The target is an NAD(P)H-dependent oxidoreductase, with the sequence: MAHNILIAYFSASGVTAHAAQAMADAVGADLFEIRPQQPYTAADLDWRNKQSRSSREMTDPDARPAMAAPAPDLAGYDTVFVGFPIWWGVEPRVVDTFLDSCDFTGKTLIPFATSGGSGMPYAQNHLQTTYPALPWRTGARVGIDDAAAWAQRALQG

The starting binder is a nanobody, numbered sequentially rather than by an antibody scheme: QVQLQESGGGLVQAGGSLRLSCTTSGFIDSILLLSWFRQAPGEEREFVGRIYTINDDTRYADSVKGRFTISRDNAKNTFYLQMNSLKTEDTAVYYCAAYSGYSREFYWGQGTQVTVSS

The predicted pose of the binder on its target:
């Protein structure tokens, strides 16, 4: 039963959602969309505005925006991918709400990002520093065209 | 588009100090954070520290806390890594990086070598 895989993801523009779907199709994973209780508007995403919702969340390391739905019970999964766009170099804070809400004991946890290119080490370091007890594996930046192949390789190693 | 250039690397004795500089150009108003990384031979690139441009909030890796300080000179579009109490394990190529809120990408310098001799 090497098919007990969850792909949890947050997607603001749809790019991460498309990558997650391609991965799920390739490896036979279930999908969970990490959705904030209050969806982000264009004004919320305005990085030029110091008072925008995203700017306030990303400059507050303790921000934990509520999710619209609770995370699934992870008991049936042995591998969890967690995917996100890079905001301010790291994971959006609603991803941290998901991570706070789950028991990853005995699991493999693999991050992936849909932006940030060569900056994935920055985001990975932030995740591992924030959650040092979680069972992290090295993740990657993925594009829609290579996400499926990457997910297959990540499971093999 | 953001370009970065490091300078100030070199050879220094253990216990000594060195200041690295990183000059930024291009769409610098888009930069939300500036960071230093380092990479020793045969190792992965390691986070050193970062500063947010909005409020100058800093964060450092545990291995360098209390010894390294990041600062900025906005008039010169330059940020610095002041490295004090250097140890031989600080030997690495040091990279500066900038995250753009516009492109949502990191931009990297070419690196500068720091060698700490015992």
């Amino acid at each position: 039963m090497a098919h007990n895989i969850l792909i949890a993801y947050f997607s603001a523009s749809g790019v991460t959602a498309h990558a997650a779907q391609a991965m799920a199709d390739a490896v036979g994973a279930d999908l969970f969309e990490i959705r904030p209780q209050q969806p982000y508007t264009a004004a919320d995403l305005d990085w030029r505005n110091k008072q925008s919702r995203s700017s306030r969340e990303m400059t507050d390391p303790d921000a934990r925006p509520a999710m619209a739905a609770p995370a699934p019970d992870l008991a049936g999964y042995d591998t969890v991918f967690v995917g996100f766009p890079i905001w301010w170099g790291v994971e959006p804070r609603v991803v941290d709400t998901f991570l706070d809400s789950c028991d990853f004991t005995g699991k493999t946890l693999i991050p992936f990002a849909t932006s940030g290119g060569s900056g994935m080490p920055y985001a990975q370091n932030h995740l591992q520093t924030t959650y040092p007890a979680l069972p992290w594996r090295t993740g990657a930046r993925v594009g829609i065209d290579d996400a499926a192949a990457w997910a297959q390789r990540a499971l093999q190693g | 588009q953001v370009q970065l250039q490091e300078s100030g690397g070199g050879l220094v004795q253990a216990g000594g100090s060195l200041r690295l500089s990183c000059t930024t150009s291009g769409f610098i108003d888009s930069i939300l954070l500036l960071s230093w990384f380092r990479q020793a031979p045969g190792e992965e690139r390691e986070f050193v520290g970062r500063i947010y441009t909005i409020n100058d909030d800093t964060r450092y890796a545990d291995s360098v806390k209390g010894r390294f300080t990041i600062s900025r000179d906005n008039a010169k579009n330059t940020f610095y890594l002041q490295m004090n109490s250097l140890k031989t394990e600080d030997t690495a190529v040091y990279y500066c990086a900038a995250y753009s809120g516009y492109s949502r990408e990191f931009y990297w310098g070419q690196g500068t070598q720091v060698t700490v001799s015992s």

All structures and effects on binding here are computed, not measured, and may be mistaken.

## Design 1: positions 102 and 106

With isoleucine in place of Tyr102 and leucine in place of Phe106, both in its CDR3 loop, the binder ranks far lower than the start. Tyr102 originally rests against the target's Trp47, and Phe106 against the target's Gly89, Gly119 and Tyr122. The mutant cannot be placed reliably on the target. Losing flat aromatic surface may be the cause, but the two mutations cannot be separated. The starting sequence remains the current lead.

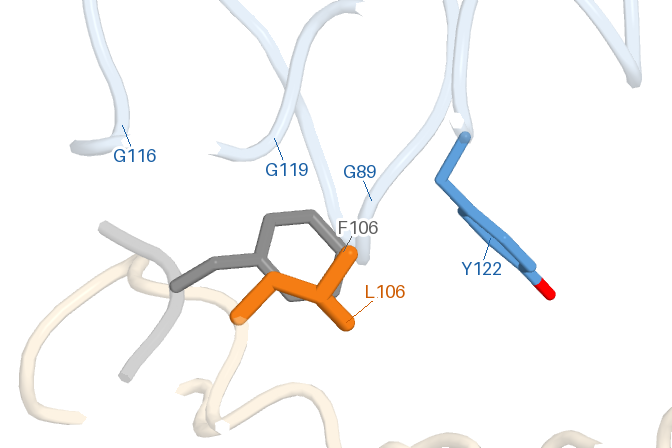
Leucine in place of the binder's Phe106, near target Gly89, Gly119 and Tyr122, with the old side chain gray, the new one orange and target residues blue. The close-ups each come from a single predicted structure, whose polar contacts are dashed; some don't hold up in repeat predictions, and the text doesn't count them.

## Design 2: position 54

Leucine in place of Ile54, in the binder's CDR2, is disfavored by the calculation and dropped. Isoleucine lies against the target's Lys50 and Trp88, whereas the leucine version finds no dependable binding arrangement. These side chains match in size, so the position of the branch probably affects the fit.

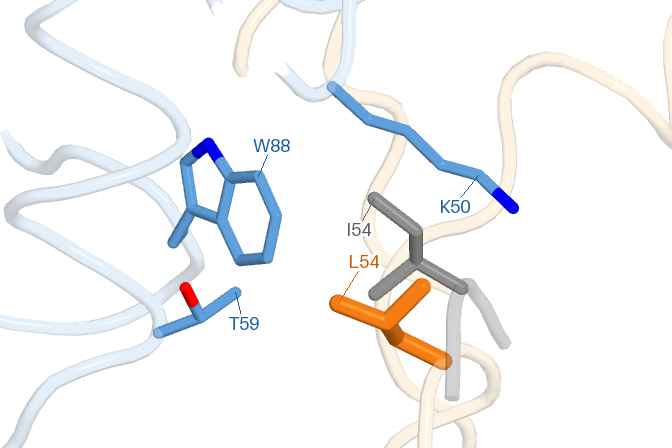
Leucine in place of the binder's Ile54, with target Lys50, Thr59 and Trp88.

## Design 3: position 102

Glutamate in place of Tyr102, in CDR3, ranks higher and becomes the current lead. Like tyrosine, it leans on the target's Trp47, and it adds a salt bridge to the neighboring Arg48. That charge pairing is the likely benefit, and the tryptophan contact evidently does not require a ring.

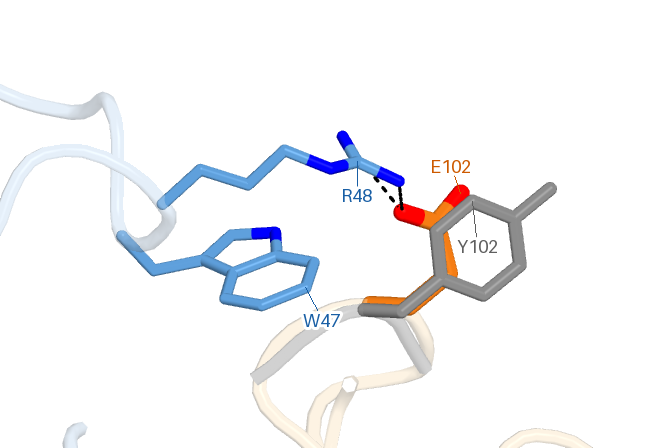
Glutamate in place of the binder's Tyr102, beside target Trp47 and Arg48.

## Design 4: positions 52 and 104

Leucine in place of Tyr52 in CDR2, together with glutamate in place of Arg104 in CDR3, is favored by the calculation, and both carry forward. Leucine only grazes the target's Thr59 and Trp88, where tyrosine sat snugly. Position 104 keeps its hydrogen bond to the target's Gly116, made backbone to backbone.

Elsewhere, the binder's Ile54 reaches the target's Thr59, while the target's Tyr122 gains a hydrogen bond from binder Arg50 and loses contact with binder Ser35. Neither mutation can take the credit alone.

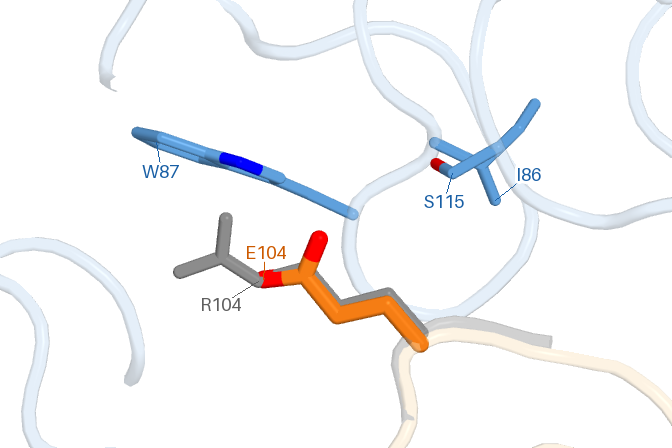
Glutamate in place of the binder's Arg104, near target Ile86, Trp87 and Ser115.

## Design 5: position 32

Methionine in place of Leu32, in CDR1, ranks lower than the current lead and is set aside. Both side chains touch the target's Trp47 and Trp88, but other contacts disappear: binder Ser30 leaves Trp47, binder Tyr99 loses its hydrogen bond to the Trp88 backbone, and binder Glu105 loses its salt bridge to the target's Arg141. The longer, more flexible methionine may shift how the whole binder sits.

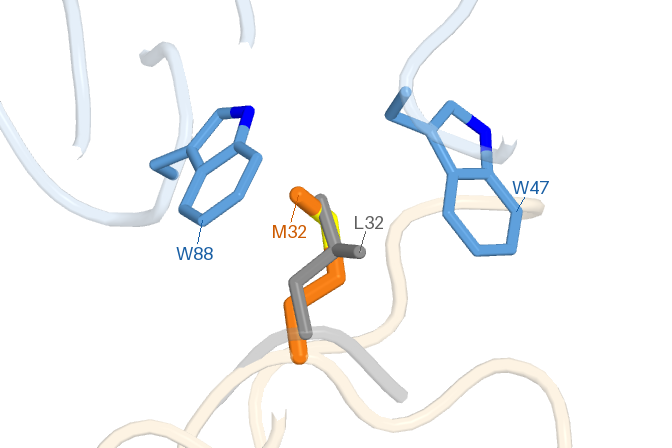
Methionine in place of the binder's Leu32, with target Trp47 and Trp88.

## Design 6: position 54

With tryptophan in place of Ile54 in CDR2, the design ranks about level with the current lead, so isoleucine stays. The large ring keeps the target's Thr59 and Trp88 but gives up Lys50, while binder Ser35 regains contact with the target's Tyr122. These changes may cancel. Since tryptophan is tolerated and leucine is not, size alone does not explain this position.

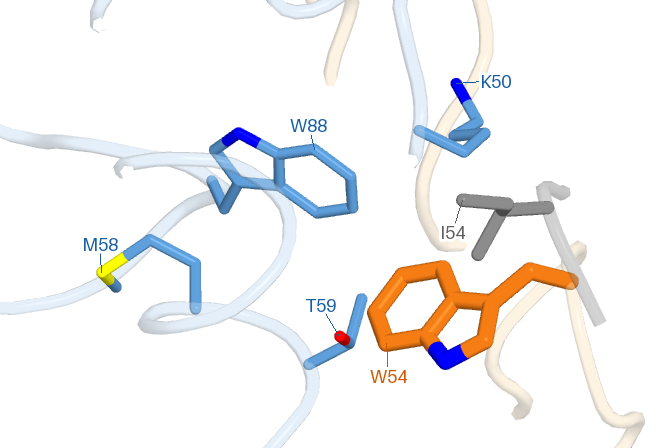
Tryptophan in place of the binder's Ile54, among target Lys50, Met58, Thr59 and Trp88.

## Design 7: positions 30 and 105

Valine in place of Ser30 in CDR1 and lysine in place of Glu105 in CDR3 are together strongly disfavored, and neither is kept. Valine retains serine's contact with the target's Trp47. Glu105 lies against the target's Gly116, hydrogen-bonds to the Gly117 backbone and pairs with Arg141, whereas lysine merely brushes the glycines. Binder Arg50 also loses its hydrogen bond to target Tyr122, and binder Trp108 its packing against target Ser118. A positive charge near Arg141 is a plausible cause, though valine may contribute.

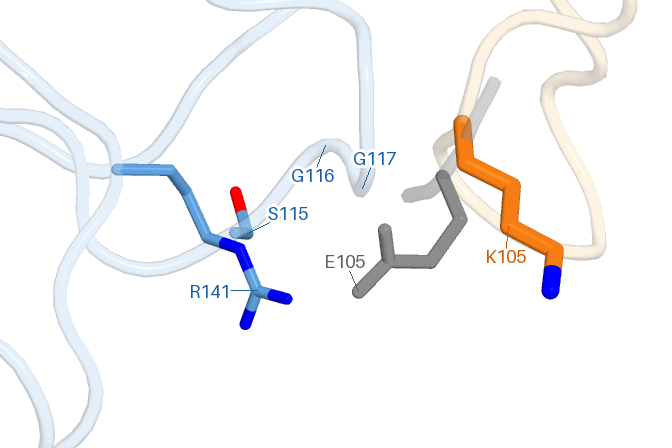
Lysine in place of the binder's Glu105, near target Gly116, Gly117 and Arg141.

## Design 8: position 33

Phenylalanine in place of Leu33, in CDR1, ranks higher and joins the current lead. Leucine meets the target's Tyr122, and phenylalanine extends that contact to Gly89, suggesting that a broad ring fills this patch better. Binder Leu52 also settles against target Thr59, and binder Glu105 gains hydrogen bonds to the side chain and backbone of target Ser118. In exchange, binder Arg50 lets go of Tyr122, and binder Tyr99 loses its hydrogen bond to the backbone of target Ile86.

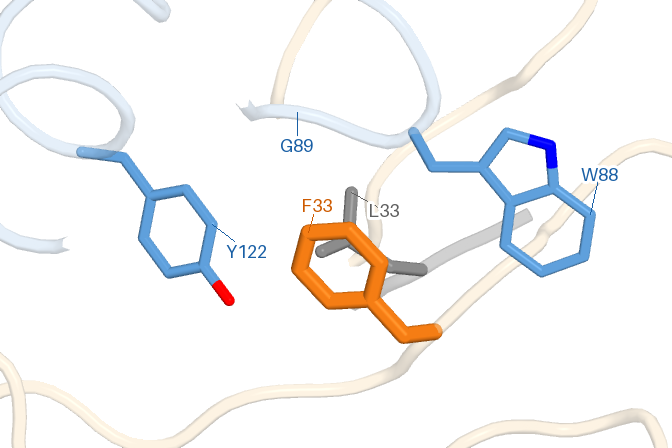
Phenylalanine in place of the binder's Leu33, with target Trp88, Gly89 and Tyr122.

## Design 9: position 104

Putting leucine in place of Glu104 in CDR3 makes the design rank far lower, so glutamate stays. In the current lead, glutamate only skims the target's Ile86 and Ser115 to Gly117, yet with leucine no trustworthy complex emerges. Such light contacts do not explain so large a drop, although a greasy side chain may be poorly suited to the polar backbone nearby.

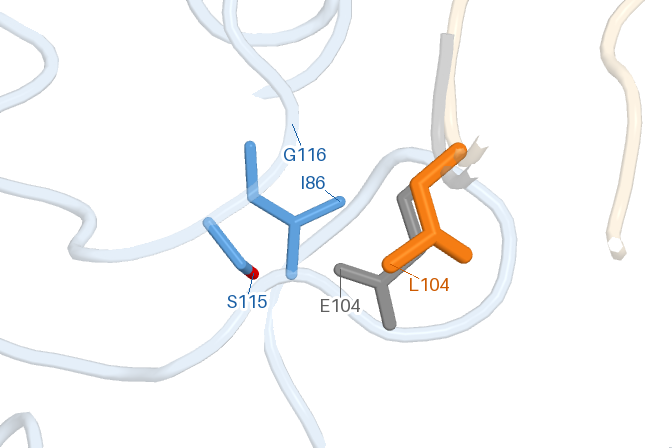
Leucine in place of the binder's Glu104, near target Ile86, Ser115 and Gly116.

## Design 10: position 57

Serine in place of Asp57, in CDR2, is favored by the calculation and is carried forward. Neither residue makes lasting contact with the target. The mutation removes a negative charge, but the contacts offer no explanation for the gain.

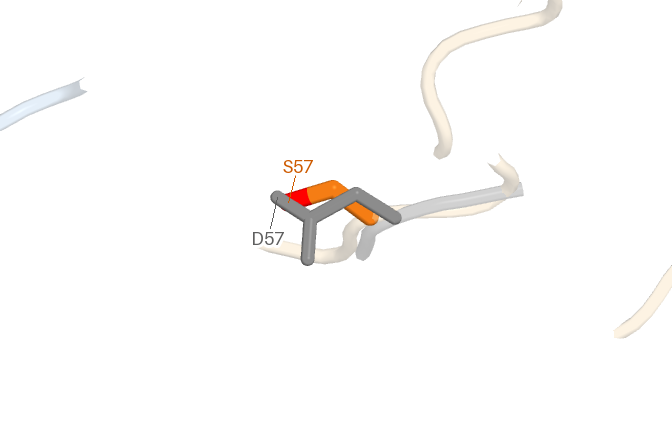
Serine in place of the binder's Asp57, with no target residue close enough to draw.

## Design 11: positions 102 and 104

This design has methionine in place of Glu102 and glutamine in place of Glu104, both in CDR3, and it ranks far below the current lead. Methionine still touches the target's Trp47 but cannot form the salt bridge to Arg48. Glu104 by now hydrogen-bonds to the backbone of target Gly116, which glutamine hardly reaches.

Binder Tyr99 and Gly101 gain hydrogen bonds, but binder Leu32 leaves Trp47 and binder Glu105 loses its bond to the side chain of target Ser118. Removing either negative charge could explain the result, and both glutamates stay.

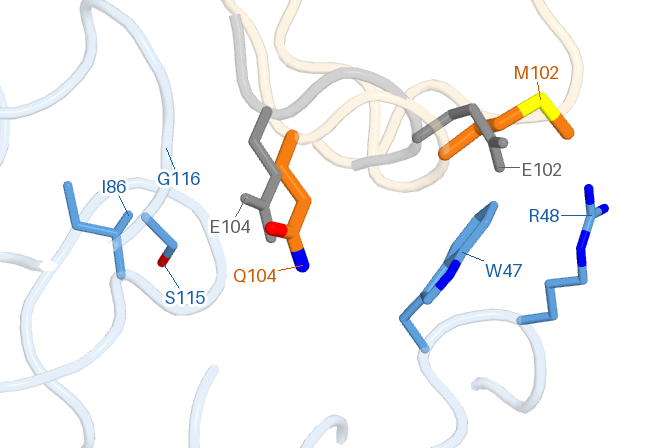
Methionine in place of the binder's Glu102 and glutamine in place of its Glu104, with target Trp47, Arg48 and Gly116.

## Design 12: position 104

Proline in place of the binder's Glu104 is heavily disfavored and discarded. Glutamate hydrogen-bonds to the backbone of target Gly116, while the proline version has no well-defined position on the target. Proline lacks both a polar side chain and a backbone NH, and it restricts loop shape, any of which could matter here.

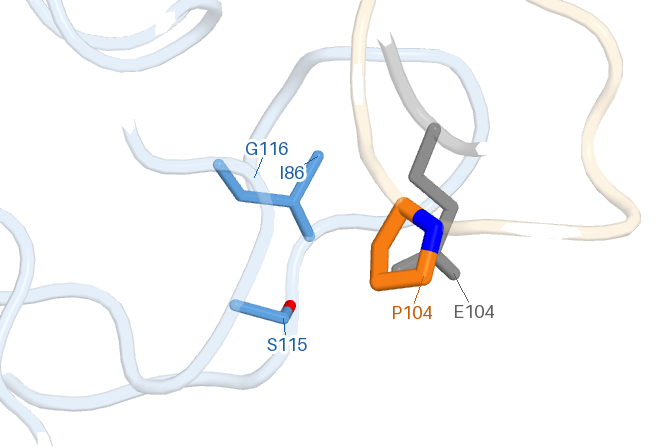
Proline in place of the binder's Glu104, near target Ile86, Ser115 and Gly116.

## Design 13: positions 102 and 104

Tyrosine in place of the binder's Glu102, combined with glutamine in place of Glu104, ranks far lower and leaves the current lead unchanged. The glutamates engage the target's Trp47, Arg48 and Gly116, but the new complex is too uncertain for its contacts to be read. Design 3 already favors glutamate over tyrosine at 102, so the lost salt bridge probably contributes. Glutamine's own share is not isolated.

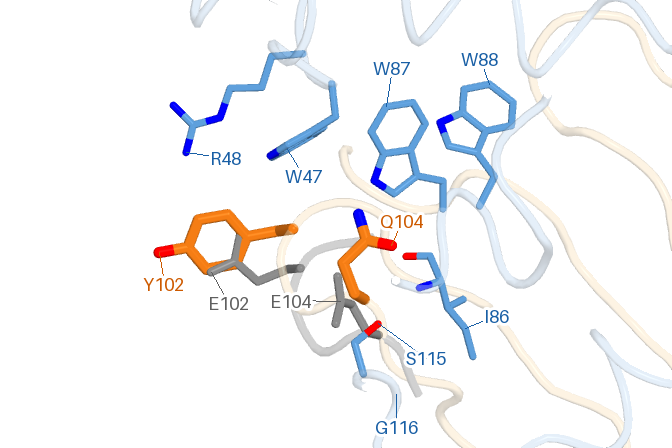
Tyrosine in place of the binder's Glu102 and glutamine in place of its Glu104, with target Trp47, Arg48, Trp88 and Gly116.

## Design 14: position 106

With tyrosine in place of Phe106 in CDR3, the design is strongly disfavored, and phenylalanine stays. The original ring sits against the target's Tyr122, whereas the mutant cannot be modelled on the target with confidence. Only a hydroxyl is added, which suggests that the site has no room or no hydrogen-bonding partner for it.

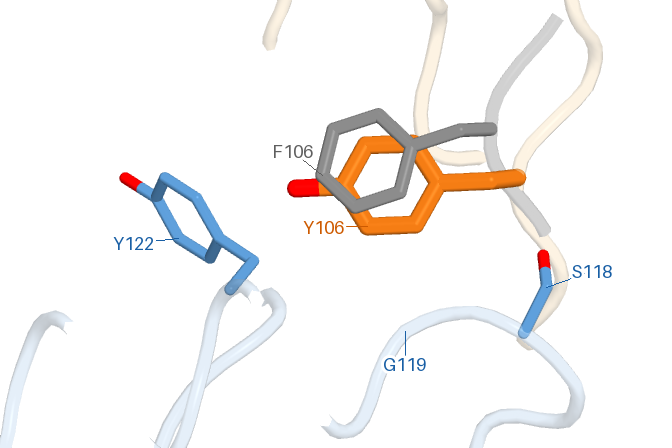
Tyrosine in place of the binder's Phe106, beside target Ser118, Gly119 and Tyr122.

## Design 15: positions 59 and 105

Lysine in place of Arg59 in CDR2, paired with aspartate in place of Glu105 in CDR3, ranks lower and is not adopted. Arginine hydrogen-bonds to the target's Tyr122 and lies against His126, while lysine keeps only a faint touch on His126. Aspartate preserves the hydrogen bonds to the target's Ser118 and nestles against it and Gly117. Binder Gly101 gains a hydrogen bond to target Trp47, but binder Glu104 loses its bond to target Gly116. Both charges are conserved, so shape or reach probably matters at one or both positions.

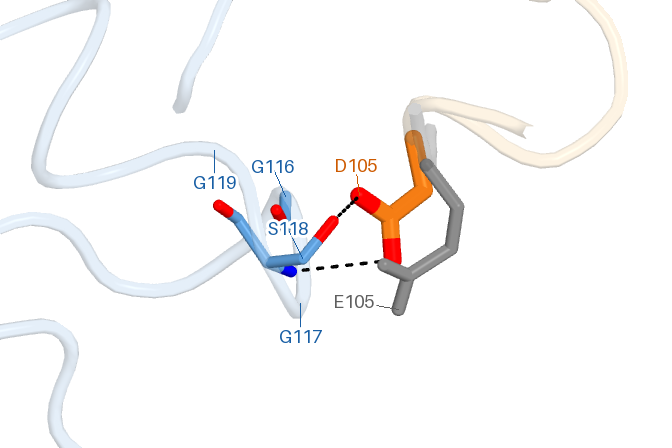
Aspartate in place of the binder's Glu105, along target Gly116, Gly117, Ser118 and Gly119.

## The final design

Design 10 is the overall best, ranking far higher than the start with a confidently predicted interface. It carries phenylalanine in place of Leu33, leucine in place of Tyr52, serine in place of Asp57, and glutamate in place of both Tyr102 and Arg104.

Its sequence is: QVQLQESGGGLVQAGGSLRLSCTTSGFIDSILFLSWFRQAPGEEREFVGRILTINDSTRYADSVKGRFTISRDNAKNTFYLQMNSLKTEDTAVYYCAAYSGESEEFYWGQGTQVTVSS

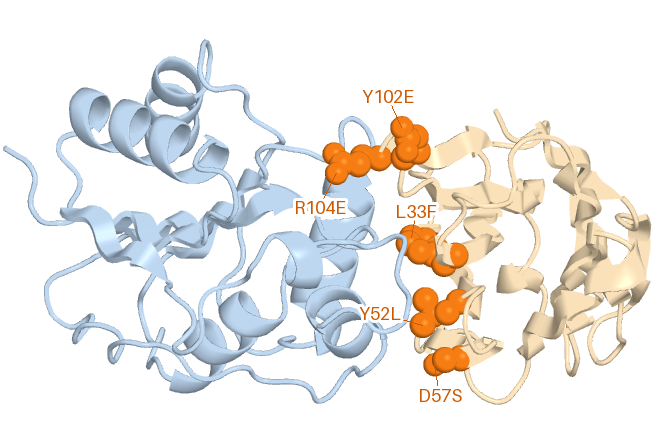
The final complex, with the target pale blue, the binder pale orange and side chains that differ from the start as orange spheres.

## What this target wants

The predictions favor nonpolar aromatic rings around the target's helical Tyr122, supplied by the binder's Phe33 and Phe106 and its framework residues Phe37 and Phe47. Binder Arg59 adds a hydrogen bond to that tyrosine and contacts target His126. The binder's Ser30, Leu32, Leu52, Ile54 and Tyr99 provide mostly hydrophobic cover for the target's Trp47, Thr59 and Trp88.

In CDR3, the predictions favor glutamates: Glu102 pairs with target Arg48, Glu104 hydrogen-bonds to the backbone of target Gly116, and Glu105 to target Ser118. Serine is preferred to aspartate at binder position 57, for no evident reason.

The single binder mutations to avoid, by these calculations, are leucine or proline at 104, tyrosine at 106 and, less severely, methionine at 32 or leucine at 54. Neutralizing 102 and 104 together is also strongly disfavored. Lysine or aspartate at 105, lysine at 59, leucine at 106, isoleucine at 102 and valine at 30 appear only in lower-ranking pairs, so their individual effects remain uncertain.